Tuning a nanobody against a Maritalea DUF2218 protein

The target is a DUF2218 domain-containing protein from Maritalea.

Target sequence: MKRSTAIFKTEKGERYLGQLVKHFAHKIDAAYEGDKGYIKFEFGTVNLNADHQGLNMLIDALDQEALDRTKKVTENHLVRFAFREELESLDWEDFSFNA

Starting nanobody, numbered sequentially along the chain: QVQLQESGGGLVQAGGSLRLSCVASGRNISGDVMVWFRQAPGKERKFVAAIELTRTNYAESVKGRFTISRDNAKNTVHLQMNSLKPEDTAVYYCHSFKPGLVWSYWGKGTQVTVSS

Predicted starting complex, target first:
């Protein structure tokens, strides 16, 4: 399993969480409840948590290709939604386990 | 209602040790991936250590100095921090998720300050 995390520092974390989830929920398993949400792509899952610092994201994917794909889809949509805050990219930090 | 509560932070001199605890309530964390993150002043939140079942992983900067462990009877995860350096100064956050489930949970953090 490949995993990565990022935070978008913003006062509007819960709002962006809702936007991201609503965008995908039409076609795939995605839902949110207050300050928590998820998007379950076929290739990877994004766990979303909003707090006072912003929007926390954690990706759980089967392999590196799936991880990179999930990062790209999530990041591209968030960048588009957050154009007024001039977000250009996220600082993803990968982590994995030794067997 | 799920809650994670970190404790054990404080002020310590360089070379010293601290042991952090993260106690969970509202769910059994024995099957979860438990993760410690830290956020230094003015920096992004960074991975420190993770445990899934008995498997562990560490950020390179803490390998050999920090040990993550799990006490399932107390629904608790620990981070033993030895040979502390000023660079380890940060707020330390506990995070919990279970592969195959979609919700994850964050603690509120505990401050660790390492003075020279």
């Amino acid at each position: 399993m490949k995993r990565s995390t990022a935070i978008f520092k913003t006062e509007k974390g819960e709002r962006y969480l809702g936007q991201l989830v609503k965008h995908f929920a039409h076609k795939i398993d995605a839902a949110y409840e207050g300050d928590k949400g998820y998007i379950k792509f076929e290739f990877g899952t994004v766990n979303l948590n909003a707090d006072h610092q912003g929007l926390n994201m954690l990706i759980d994917a089967l392999d590196q290709e799936a991880l990179d794909r999930t990062k790209k889809v999530t990041e591209n949509h968030l960048v588009r939604f957050a154009f007024r805050e001039e977000l250009e990219s996220l600082d993803w930090e990968d982590f994995s386990f030794n067997a | 209602q799920v809650q994670l509560q970190e404790s054990g932070g404080g002020l310590v001199q360089a070379g010293g040790s601290l042991r952090l605890s993260c106690v969970a309530s509202g769910r059994n964390i024995s099957g979860d991936v438990m993760v410690w993150f830290r956020q230094a002043p003015g920096k992004e939140r960074k991975f420190v250590a993770a445990i899934e079942l008995t498997r562990t992983n560490y950020a390179e900067s803490v390998k050999g100095r920090f040990t993550i462990s799990r006490d399932n009877a107390k629904n608790t995860v620990h981070l033993q921090m030895n040979s502390l350096k000023p660079e380890d100064t940060a707020v330390y956050y506990c995070h919990s998720f279970k592969p195959g489930l979609v919700w994850s949970y964050w603690g509120k953090g505990t401050q660790v300050t390492v003075s020279s």

All structures and binding outcomes here are computed predictions, and none comes from a lab measurement.

The first step is the double mutation V102L/S104N in the nanobody's CDR3 loop, and predicted affinity increases sharply. V102 lies against the target's Y38 and makes a backbone hydrogen bond to its N47. The longer leucine gives up that bond but reaches across target residues Y32, G37 and Y38, a patch whose aromatic rings suit a greasy side chain. S104 touches the target's N47 and hydrogen-bonds to its N49, whereas the asparagine rests against target K36 and bonds to the backbone of target L48.

The rest of the loop adjusts too. Binder F97 trades target R3 for N47, binder K98 gains a backbone hydrogen bond to that same N47, and binder P99 meets target D60, while binder W103 lets go of target K36 and Y38. The gain may come from this broader resettling, and neither mutation can be credited alone. Both enter the parent sequence, the best design so far and the baseline for each new step.

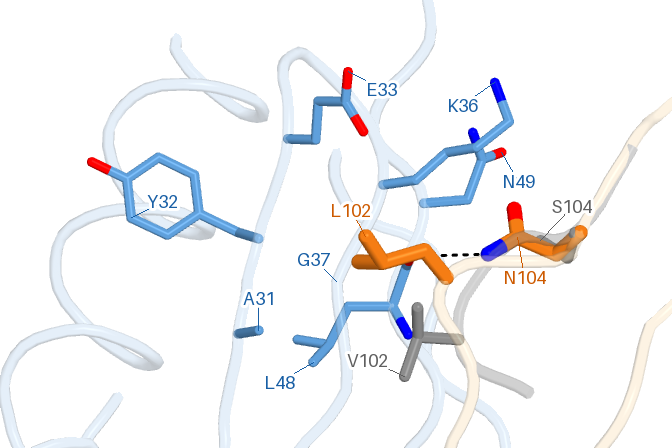
V102L/S104N near target Y32, K36, G37, L48 and N49, with the old binder overlaid on the new pose, old side chains in gray, new ones in orange and target residues in blue. In every panel, a dashed line is a polar contact in that particular model; the discussion ignores those that don't recur across predictions.

Next comes E52R in CDR2, which makes the modelled interaction much weaker. The binder's glutamate forms a salt bridge with target R3. With arginine in its place, the complex can no longer be placed reliably, so there are no new contacts to read. The likely cause is that an attraction between opposite charges has become a repulsion between two positive ones. The parent sequence keeps E52.

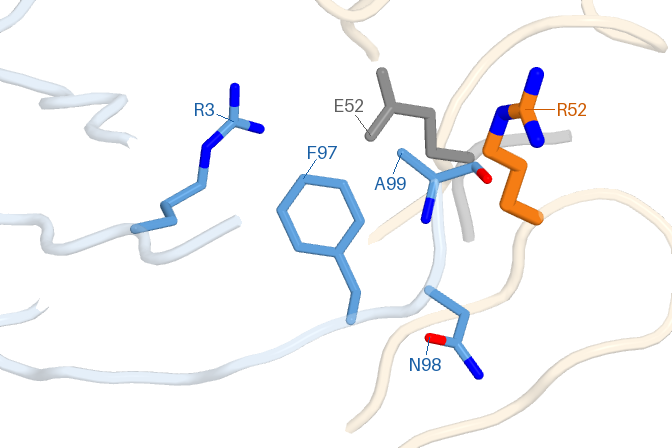
E52R with target R3, F97 and N98.

With G100S in CDR3, computed binding goes down. The glycine's backbone hydrogen-bonds to target K40 and N47, while the serine only grazes K40, and binder F97 loses its contact with target N47 as well. Glycine can take backbone shapes that are awkward for other residues, so even a small side chain may bend the loop away from its partners. G100 stays.

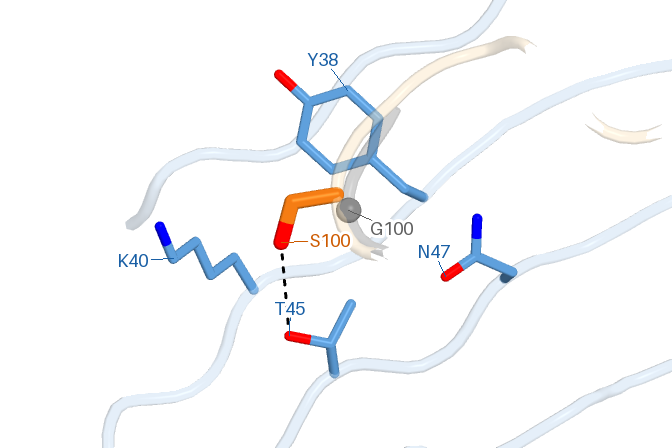
G100S with target Y38, K40, T45 and N47.

The pair N57P/L101I changes CDR2 and CDR3 together, and predicted binding is far weaker. In the parent sequence, binder N57 lies against target S96 and F97, and the backbone of binder L101 hydrogen-bonds to target N47. The mutant has no trustworthy docked structure. Proline restricts the backbone and removes its amide hydrogen, and isoleucine branches right beside the main chain, so either could distort its surroundings. This step cannot tell them apart, and both are dropped.

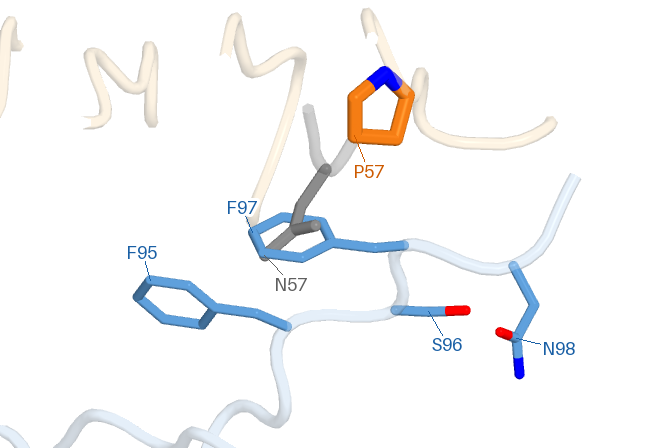
The N57P mutation with target F95, S96, F97 and N98.

Predicted affinity decreases steeply with K98N in CDR3. The lysine's backbone hydrogen-bonds to target N47, but the asparagine holds no lasting contact with the target. Elsewhere, binder H95 picks up target L58 and binder E44 slips off target K9. Since the lost bond belongs to the backbone, the effect is probably indirect: a long, positively charged side chain may help hold the loop in shape. The mutation is discarded.

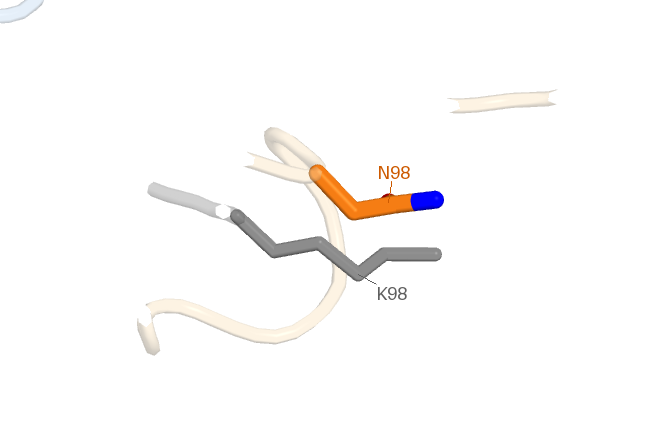
K98N, with no target residue near enough to be drawn.

One position along, P99D sends computed binding down by a wide margin. The binder's proline sits against target D60, and the aspartate version yields no dependable pose. The mutation puts a negative charge next to another and also removes a ring that stiffens CDR3, either of which could explain the result. The proline remains.

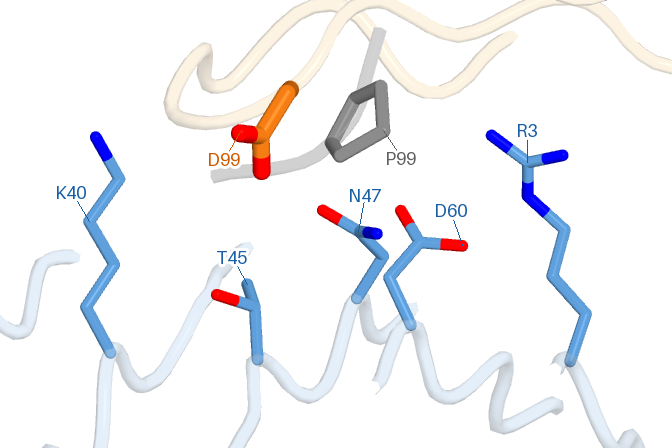
P99D with target R3, K40, T45, N47 and D60.

The following step is F97Y in the binder's CDR3, and the modelled interaction gets stronger. The phenylalanine rests on target N47 and L58. Tyrosine keeps both contacts, extends to target D60 and forms a hydrogen bond with it. Binder N104 also gains a backbone hydrogen bond to target K36. Tyrosine seems well matched to this mixed surface, offering a ring to the leucine and a hydroxyl to the aspartate. F97Y joins the parent sequence.

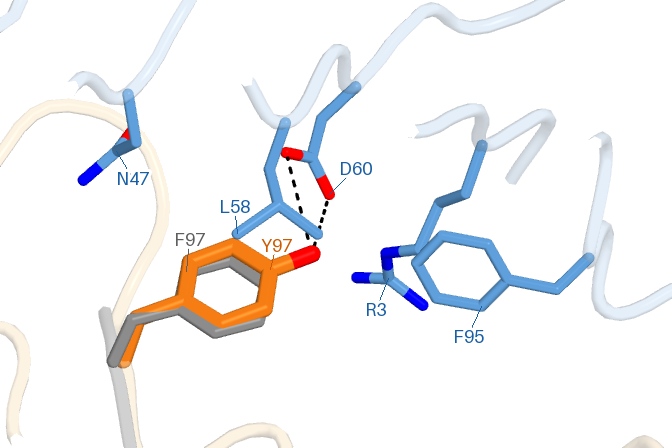
Binder mutation F97Y with target R3, N47, L58, D60 and F95.

Back in CDR2, predicted affinity increases with N57A. At this point the asparagine touches target F95, S96 and F97 and hydrogen-bonds to the backbone of S96. Alanine loses S96 altogether and keeps only the two phenylalanines. A plausible reading is that a small methyl group suits these rings better than a polar amide, which must shed water to sit there, and that it avoids the backbone restrictions of proline. A hydrogen bond is not always worth keeping. N57A is carried forward.

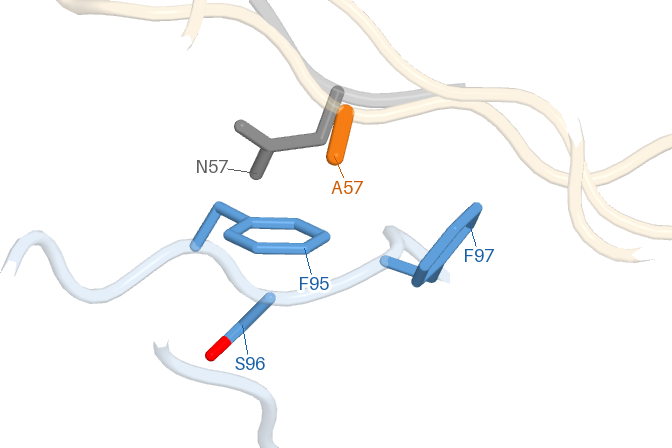
N57A with target F95, S96 and F97.

A50W/E52Y puts two aromatic residues into CDR2, and predicted binding is much weaker. Binder A50 nestles against target F95 and F97, while binder E52 touches that F97 and pairs with target R3. No convincing complex emerges for the mutant. Tryptophan may be too large for the space that alanine fills, and tyrosine cannot form the salt bridge, but their separate effects are unknown. Neither is kept.

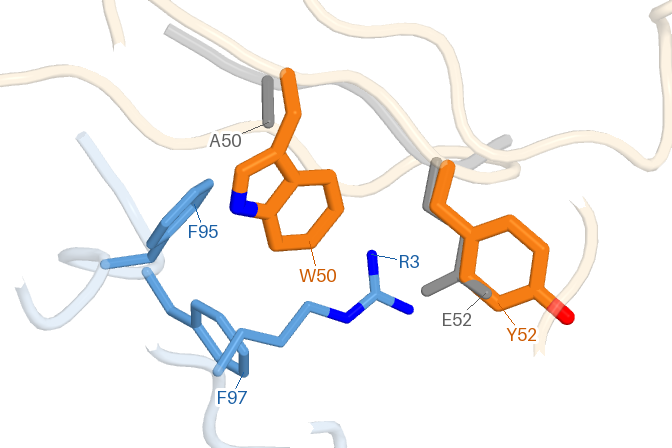
A50W/E52Y with target R3, F95 and F97.

In CDR1, V33Q makes computed binding go down. The valine only brushes target R3 and F97, whereas the glutamine forms a hydrogen bond with R3. The contacts alone do not explain the decline. Perhaps a flexible polar side chain costs more to pin down than the bond repays, or competes with binder E52 for the same arginine. The parent sequence retains V33.

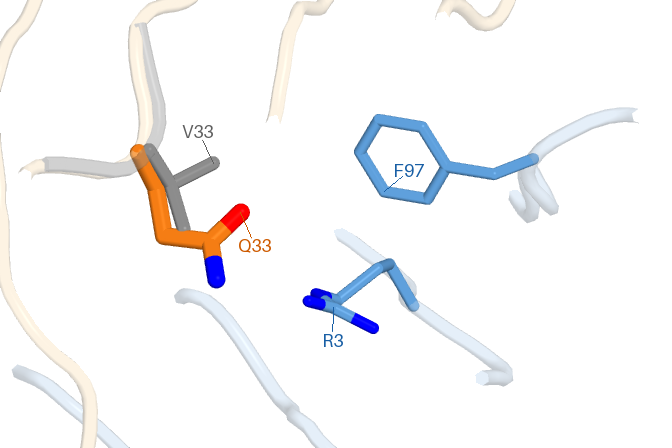
V33Q with target R3 and F97.

Returning to CDR3, K98R leaves predicted affinity about the same. Arginine makes the same backbone hydrogen bond to target N47 as lysine does. Set beside the asparagine result, this suggests that length, positive charge or both matter here, and that either basic residue will serve. With nothing gained, lysine stays.

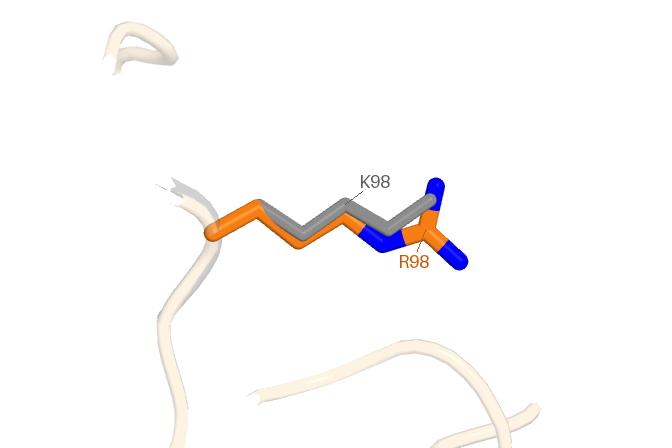
K98R, with no target residue within drawing range.

The modelled interaction is essentially unchanged by V33I in CDR1. Like valine, isoleucine only skims target R3 and F97, and its extra carbon adds just a faint touch on target D60. The position appears to sit at the fringe of the interface, where a branched nonpolar residue is tolerated but adds little. The mutation is not adopted.

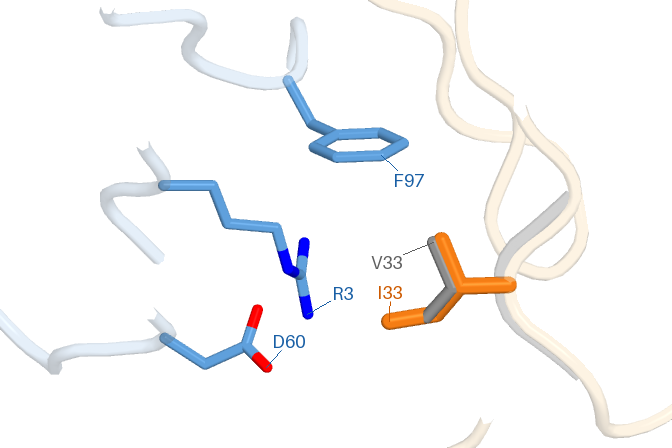
V33I with target R3, D60 and F97.

With Y97Q in CDR3, predicted affinity decreases greatly. The binder's tyrosine spans target N47, L58 and D60 and hydrogen-bonds to D60. Glutamine still touches N47 and L58 and makes its own hydrogen bond to N47, but it loses D60 entirely. The new bond evidently does not compensate, probably because an amide is also a poor substitute for a ring against the leucine. Y97 is retained.

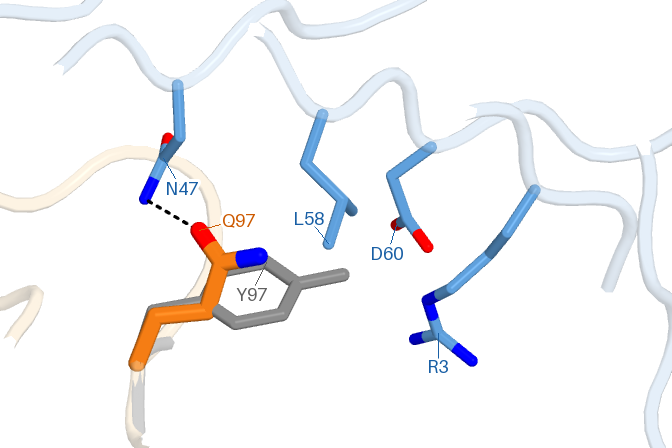
Y97Q with target R3, N47, L58 and D60.

Y97M tries a nonpolar chain at the same position, and computed binding goes down. Methionine keeps the contacts with target N47 and L58 but, unlike tyrosine, neither touches nor bonds to D60. The drop is smaller than with glutamine, consistent with L58 preferring a hydrophobic neighbor. The parent sequence is unchanged.

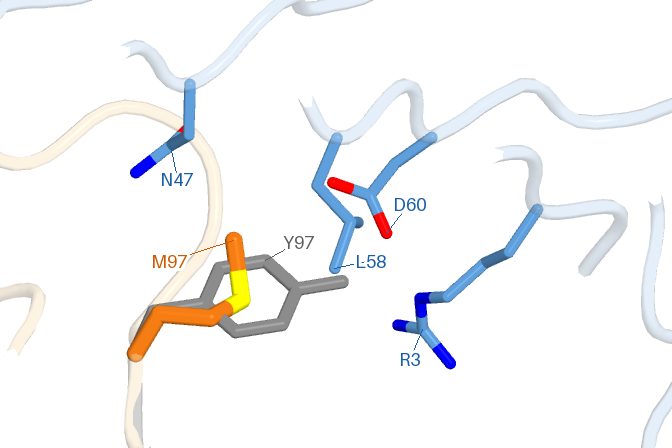
Y97M with target R3, N47, L58 and D60.

For E52L in CDR2, predicted binding is weaker. Leucine preserves the glutamate's contact with target F97 but loses the salt bridge to target R3. This is a cleaner test than the charge reversal, and it suggests that the ion pair is worth more than a greasier contact with the ring. The glutamate stays in place.

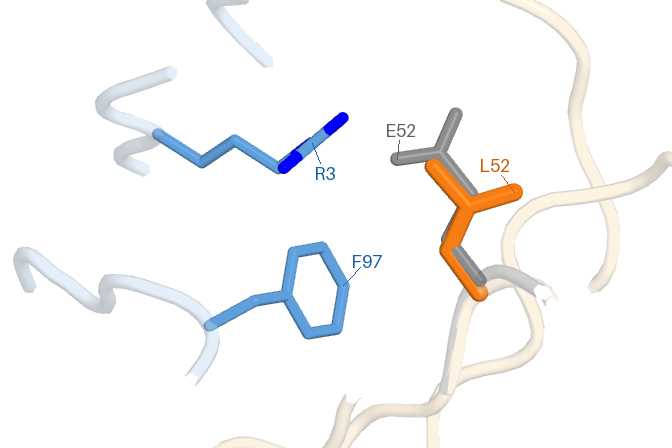
E52L with target R3 and F97.

Under Y97I in CDR3, the modelled interaction gets weaker. Isoleucine, like methionine, touches target N47 and L58 and gives up the tyrosine's contact and hydrogen bond with D60. Phenylalanine, glutamine, methionine and isoleucine all lack that bond and all fall short of tyrosine, which points to the hydroxyl as an important part of its advantage. The mutation is set aside.

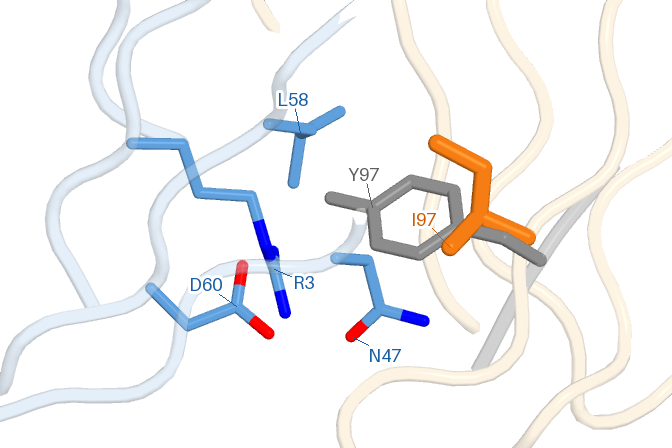
Y97I with target R3, N47, L58 and D60.

The best design overall carries N57A/F97Y/V102L/S104N. Its predicted binding is far stronger than that of the starting nanobody, and its interface is modelled with confidence.

Final sequence: QVQLQESGGGLVQAGGSLRLSCVASGRNISGDVMVWFRQAPGKERKFVAAIELTRTAYAESVKGRFTISRDNAKNTVHLQMNSLKPEDTAVYYCHSYKPGLLWNYWGKGTQVTVSS

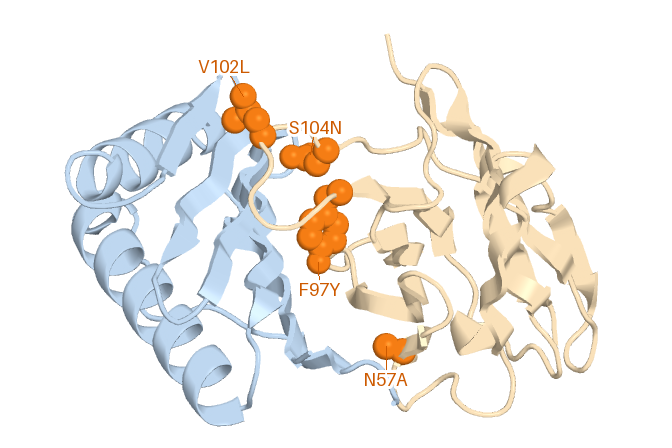
The whole final complex, with the target in pale blue, the nanobody in pale orange and the side chains that differ from the start as orange spheres.

Against this target, the predictions favor a CDR3 that lays its backbone along target N47, with hydrogen bonds from binder positions 98, 100 and 101. That stretch does best with lysine or arginine at 98, proline at 99 and glycine at 100. Binder position 97 wants tyrosine, to cover target L58 and bond to D60. Leucine at 102, on the target's Y32 and Y38, and asparagine at 104, by its K36 and L48, are favored as a pair. In CDR2, the predictions favor an acidic residue at 52 facing target R3, and alanine at 57 against target F95 and F97, beside the equally small A50.

The framework also carries part of the modelled interface, though no step tests it. Binder R45 and K46 form salt bridges with target D51 and D91, binder Q39 and W106 hydrogen-bond to target Q53 and N49, and binder F37 and F47 rest on target T5 and F95.

The predictions argue against removing or reversing the charge at binder position 52, putting an acid at 99 beside target D60, or disturbing the CDR3 backbone contacts. They also disfavor the bulky A50W/E52Y pair, the N57P/L101I pair, and glutamine at 33 or 97, where a new hydrogen bond comes with weaker computed binding.